User: A lone tryptophan sits on a loop at the edge of this site, beside strands rich in arginine. The protein is a cystatin domain-containing protein from Strongyloides, and the binder is a helical minibinder of 84 residues.

Target: MAKKLSFSLEFKMKYLIISITFAIIAFMTIKGQKQNGQRRPITRKWKHWNGRSPFLAEVIAQNATTLFYKRNGGYYQLVNIYSKLTRTVHGTKRYRVEFNAAKCIVKKQSKGVKRNPIKVIGCVRKNTPFQAILRNNTPIGKLTLFVTNLETGKSCEKIYD

Starting binder: MSRASRAVREYRRFFREISGEMSPESVRDKIQARYRYLIQRAIEAGDRDRLRDLRAAIRQALRDQGDKLELADLLRAVDAALAR

Structure prediction before any mutation:
Amino acid sequence: MAKKLSFSLEFKMKYLIISITFAIIAFMTIKGQKQNGQRRPITRKWKHWNGRSPFLAEVIAQNATTLFYKRNGGYYQLVNIYSKLTRTVHGTKRYRVEFNAAKCIVKKQSKGVKRNPIKVIGCVRKNTPFQAILRNNTPIGKLTLFVTNLETGKSCEKIYD
Amino acid sequence: MSRASRAVREYRRFFREISGEMSPESVRDKIQARYRYLIQRAIEAGDRDRLRDLRAAIRQALRDQGDKLELADLLRAVDAALAR
């Protein structure tokens, strides 16, 4: 595998702390509703993951919003991560990151200018939840990223060779 | 202009769109995550009509797929929210 996801951490620890807090609050709300005589929420085959190794959860989320923009439109910036889980199925490991993102208005670049980053004009305050699943097919080295906007249901995937 | 529940049609469209491209396990995880979010929003908004619509979609998913999507806990959560 010649290209791993970049693990350049652009976001400060305060975003990580905020996202853990929000994920706990949201999870507890769902559990409270299930306490009406029902069994507790499922902790199926997914288990808690620290979000740091072998990939950074923030990098997975950033790649997810980039892929979503390229495939579906709508530029989103990561706000916070509220769930980080991992699972191994038949020798392939999966990393699931659920996160909030804000939709941003962006400015097109001129065609006569070199390829520059998209200019962000402003972002809405409303959070939009996303789910990203990164599947690592070691030892083959293929990475597959599955992304869904949980509000609209729009989804996309990409295989990285 | 359909007489069918819009929520049921939306569920089936979403299921079709993702099931051709993702493993069954990923389809289940995405259905669960989306409907958990939609239910939470409806509860926070106090939108009982939306909760009933979501219940119809989840019931249809259970009829269509049986236990494969593992939605029974979500259905119980919607029923509990509507009982209040």

Advisor: Every structure and outcome here is computed, with no experiment behind it. Each step tests an edit to the binder against the baseline, the best design so far.

User: Would F14A, in helix 1, be a step backward for this binder?

Advisor: Yes, predicted binding worsens. Neither the starting design nor the variant settles into a reliable position on the target, so contacts cannot explain the cost of removing the ring. F14 stays.

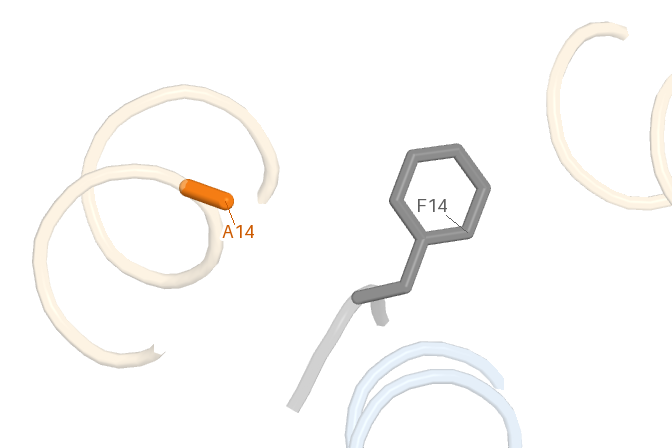
F14A with the old binder laid onto the new pose, the old side chain gray, the new one orange, and no target residue (blue in close-ups) near enough to draw. The close-ups each come from a single predicted structure, whose polar contacts are dashed; the discussion ignores those that don't recur across predictions.

User: Is the S26D variant, in helix 2, going to bind the target worse?

Advisor: No, better, by prediction. The binder now takes a definite position, with D26 lying against target R94 and forming salt bridges with R94 and R135. A carboxylate suits these positive strand residues and may help locate the helix. S26D enters the baseline.

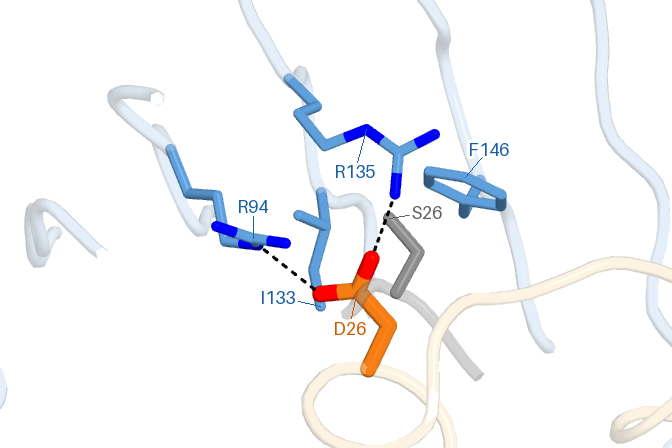
S26D with target R94, I133, R135 and F146.

User: Characterise the binding outcome of E21I, in helix 1.

Advisor: Impaired binding is predicted. E21 rests against target E157, so removing a negative charge might seem helpful, yet with isoleucine the binder's placement becomes uncertain. The contacts don't explain why. E21 remains.

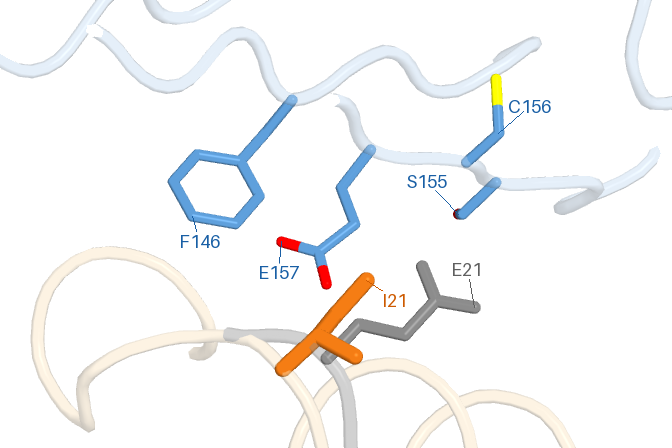
E21I with target F146, S155, C156 and E157.

User: Is the F14Y variant a stronger binder than the baseline?

Advisor: No, it is predicted to be much weaker. F14 lies against target T148 and G153, and with tyrosine no dependable pose emerges. The added hydroxyl may fit poorly so near the target's backbone. Phenylalanine, which also beats alanine, stays.

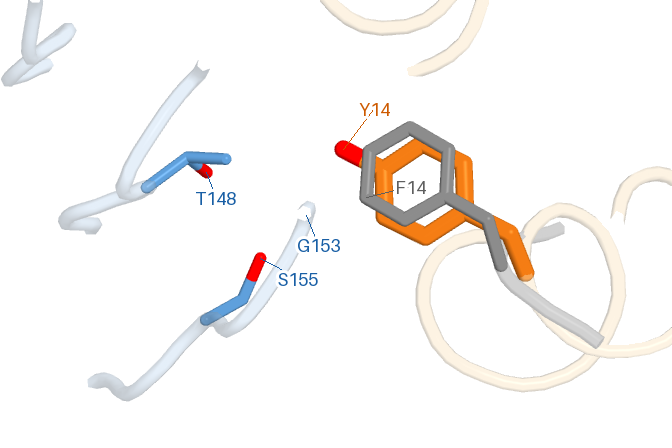
F14Y with target T148, G153 and S155.

User: Would A33L, in helix 2, set this binder back?

Advisor: Yes, predicted binding worsens sharply. A33 nestles against target L150, whereas the leucine variant has no settled placement. Probably a methyl group fits here and a larger side chain holds the helix away. A33 is kept.

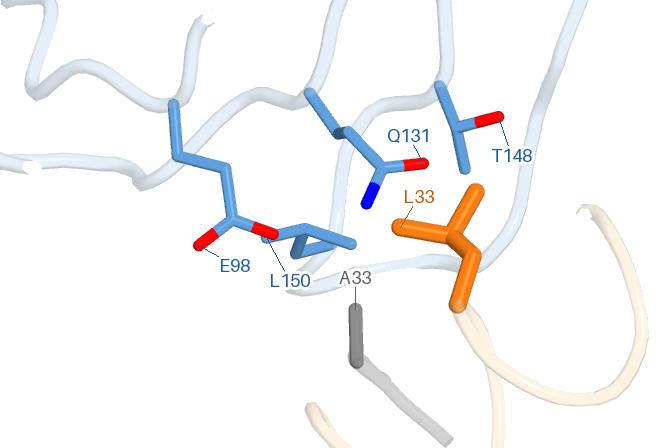
A33L with target E98, Q131, T148 and L150.

User: Is S23D, in the loop after helix 1, going to make binding worse?

Advisor: No, the models have it binding better. S23 makes a hydrogen bond to target R94, while D23 forms salt bridges with both R94 and R135. Added charge attraction to the arginines is the likely gain. S23D joins S26D in the baseline.

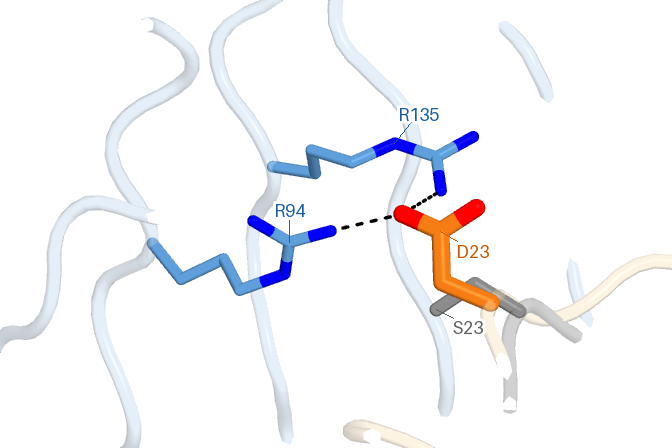
S23D with target R94 and R135.

User: How would you characterise E21I on this baseline?

Advisor: Predicted binding is severely impaired. E21 only grazes target F146 and E157, and I21 sits against both. That closer contact offers no explanation for so large a loss. The edit is dropped.

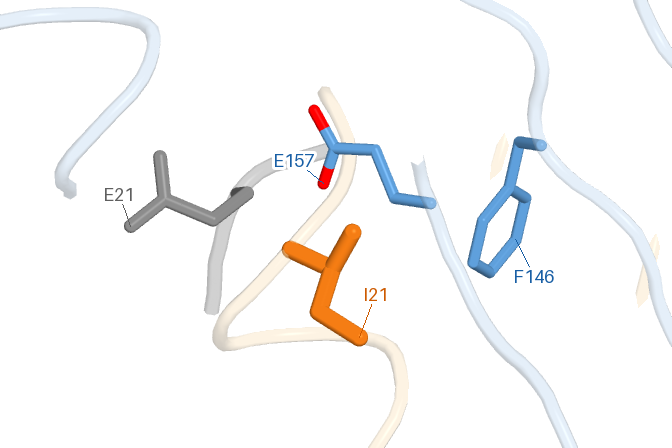
E21I with target F146 and E157.

User: Is the R50V variant, in helix 3, stronger than the baseline?

Advisor: No, far weaker in the prediction. R50 has no lasting contact with the target, yet the variant loses its defined pose. The cause may lie within the binder, since valine is less suited to a helix than arginine. R50 stays.

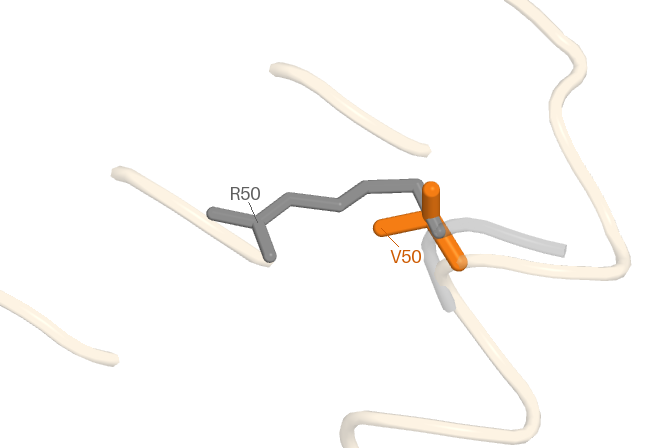
R50V with the variant laid onto the earlier design's pose and no target residue near enough to draw.

User: Would K30A, in helix 2, be a step backward?

Advisor: No, a predicted step forward. K30 hydrogen-bonds to target Q131, including its backbone, and to T148, while leaning on F146 and T148. A30 gives up those bonds but still touches F146 and T148. Binder D29 trades its contacts with target R96 and Q131 for a salt bridge to R87, and binder D26 no longer lies against target R94. Shedding a long, positive side chain may let the helix seat better on this arginine-rich face. K30A is carried forward.

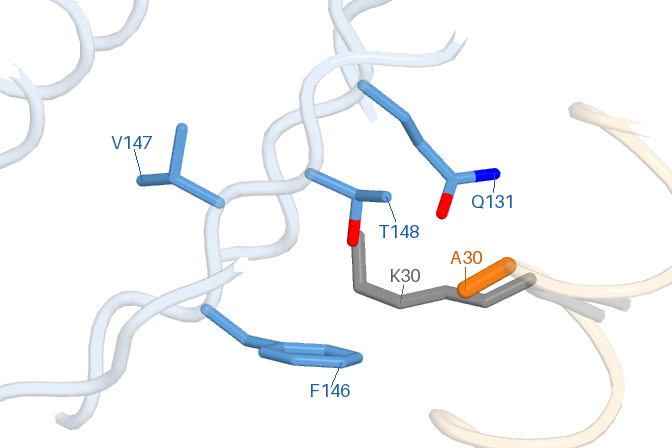
K30A with target Q131, F146, V147 and T148.

User: With A30 in place, is E21I going to bind worse?

Advisor: No, better, as modelled. E21 has no persistent target contact here, while I21 fits against target F146, C156 and E157. Binder D26 gains a salt bridge to target R87, and binder A30 loses touch with F146. Only K30A separates this attempt from the previous one, so it plausibly shifts the binder to where a hydrophobic side chain pays off. E21I enters the baseline.

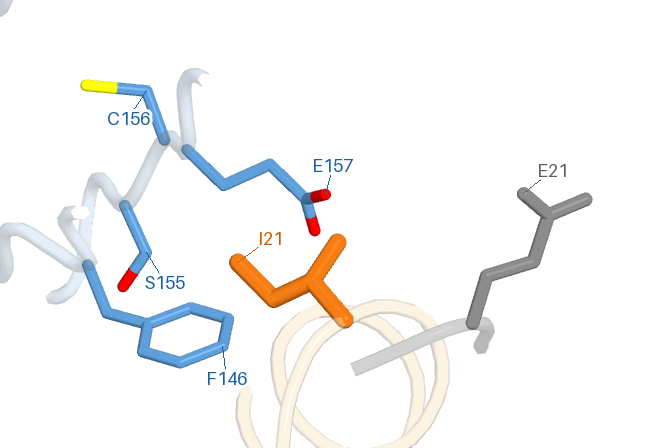
E21I with target F146, S155, C156 and E157.

User: Characterise the outcome of I18L, in helix 1.

Advisor: Essentially unchanged binding is predicted. I18 brushes target S155, and L18 brushes S155 and T148. Such light contact seems indifferent to how the side chain branches. The baseline keeps I18.

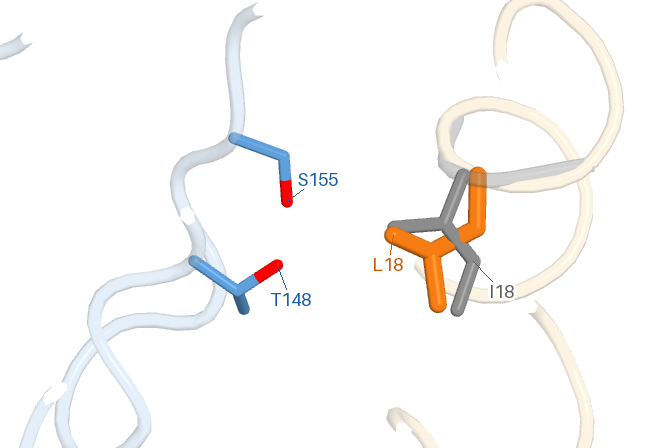
I18L with target T148 and S155.

User: Does L38G, in helix 2, give a stronger binder?

Advisor: No, a much weaker one is predicted. L38 only skims target L150 and E151, and glycine makes no steady contact. Beyond that, binder R34 loses its hydrogen bonds to the backbone of target L150 and E151, and binder E25 its salt bridge to target R44. Glycine probably loosens the helix that presents them. L38 stays.

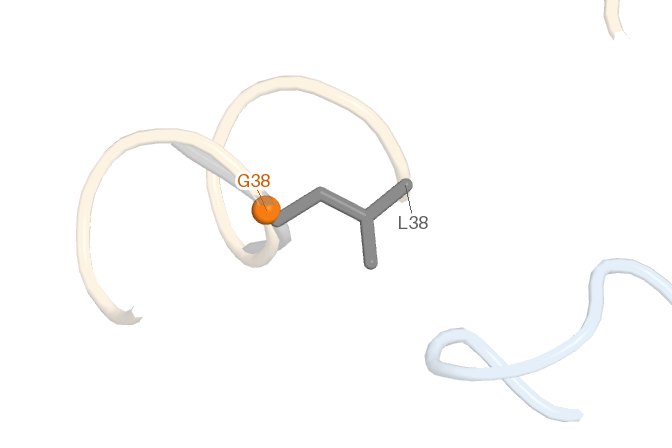
L38G with the old binder laid onto the new pose and no target residue near enough to draw.

User: Would D23L be a step backward?

Advisor: Yes, computed binding worsens. The salt bridges from D23 to target R94 and R135 give way to simple contact between leucine and R135. Binder E25 and D26 pick up bridges to R94 and R135 respectively, but lose theirs to target R44 and R87, and binder I21 leaves target F146. With serine also inferior, this loop position appears to want negative charge. D23 is retained.

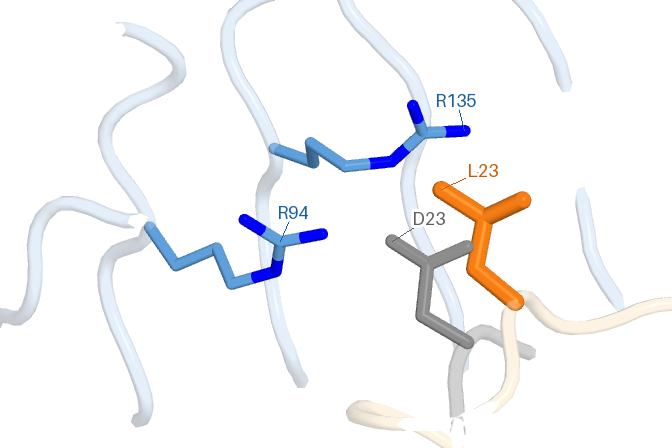
D23L with target R94 and R135.

User: Is the M22G variant, in the same loop, going to bind worse?

Advisor: No, it is expected to bind better. M22 rests on target F146, while G22 only just reaches F146 and E157. Binder I18 now settles against target F146 and S155, and binder E25 against R94. The contacts from binder F14 to target T148 and from I21 to E157 go, as does the bridge from D26 to R87. Removing methionine may make room for I18, or glycine may ease the turn. M22G joins the baseline.

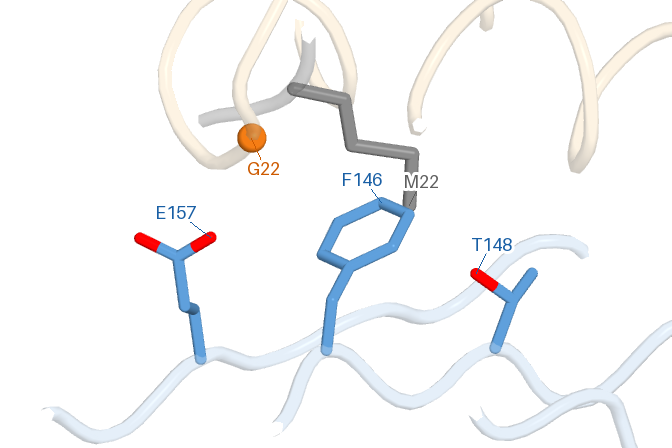
M22G with target F146, T148 and E157.

User: Characterise the outcome of Y37Q, in helix 2.

Advisor: Binding is impaired in the prediction. Y37 spreads across target P129, L150 and E151, whereas Q37 makes a hydrogen bond to target Y82. Binder D29 swaps its bridge to target R87 for contacts with R96 and Q131, nearing the like-charged E98. Binder E25 slips off target R94, though D26 moves clear of E157. The new bond seems a poor substitute for a broad ring against proline and leucine. Y37 stays.

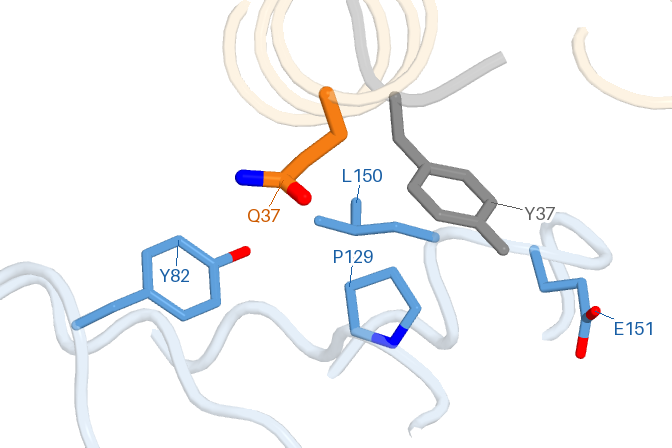
Y37Q with target Y82, P129, L150 and E151.

User: Is the D26N variant stronger than the baseline?

Advisor: No, about equivalent by prediction. N26 keeps the contacts with target I133 and F146, replaces the salt bridges to R94 and R135 with a hydrogen bond to R94, and removes the repulsion from E157. Binder E25 gains a bridge to R94, and binder I21 regains target E157. These changes may cancel, so the charge looks dispensable on this baseline. D26 remains.

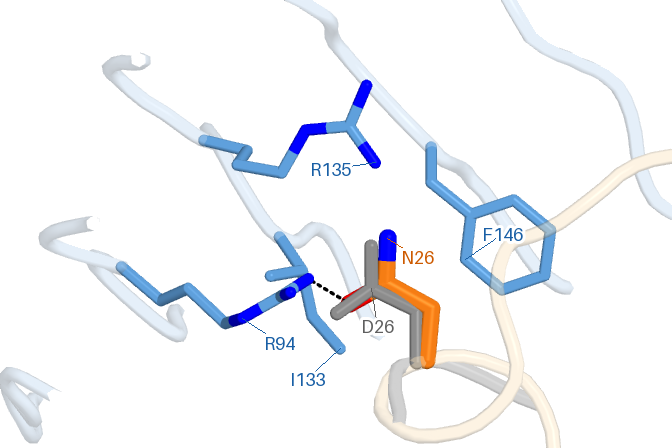
D26N with target R94, I133, R135 and F146.

User: Would E25D, in helix 2, be a step backward?

Advisor: No, the prediction is more like standing still. E25 forms salt bridges with target R44 and R87 and touches V89 and R94. The shorter D25 lies against R94 and bridges to it instead. With arginines all around, either acid apparently finds a partner. E25 is kept.

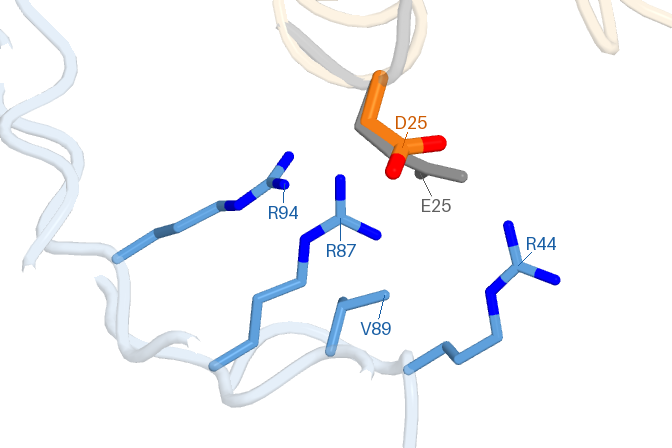
E25D with target R44, R87, V89 and R94.

User: Is the R34Y variant, in helix 2, going to bind worse?

Advisor: No, about equally, as modelled. R34 hydrogen-bonds to the backbone of target L150, E151 and T152 and lies along L150 and G153. Y34 loses the bonds but covers L150, T152 and G153, which may compensate. R34 stays.

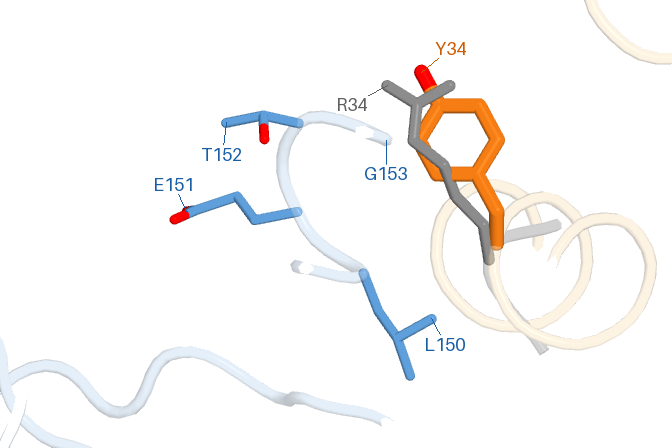
R34Y with target L150, E151, T152 and G153.

User: Which design comes out best, and what does this target want?

Advisor: The best carries E21I, M22G, S23D, S26D and K30A. It is predicted to bind far better than the start, with a confidently modelled interface.

Final binder: MSRASRAVREYRRFFREISGIGDPEDVRDAIQARYRYLIQRAIEAGDRDRLRDLRAAIRQALRDQGDKLELADLLRAVDAALAR

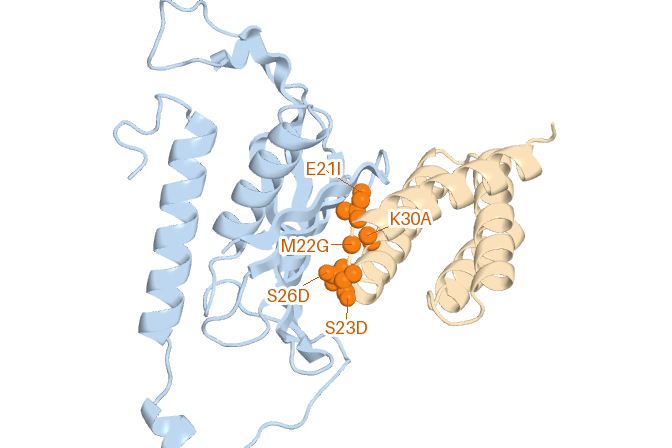
The whole final complex, with the target pale blue, the binder pale orange and side chains that differ from the start as orange spheres.

The predictions favor acidic side chains facing the target's arginines. Binder D23 pairs with target R94, D26 with R94 and R135, E25 with R44 and R87, and D29 with R87 and R96. D29 also hydrogen-bonds to the target's loop tryptophan, W46, but is never edited itself. Position 23 prefers aspartate, while 25 accepts either acid and 26 tolerates asparagine.

Beside that charged patch, they favor close nonpolar contact: binder I18 and I21 against target F146 and S155, F14 against G153, and Y37 across P129, L150 and E151. Leucine serves equally at 18, and isoleucine at 21 helps only once A30 is present. Small residues do best at binder positions 22, 30 and 33, with the two alanines facing target F146, T148 and L150. Position 34 can meet the target's L150 loop with arginine or tyrosine.

They disfavor leucine at 23 or 33, alanine or tyrosine at 14, and glutamine at 37. Glycine at 38 and valine at 50 are also best avoided: the residues they replace touch the target little or not at all, but probably support the helices on which the interface depends.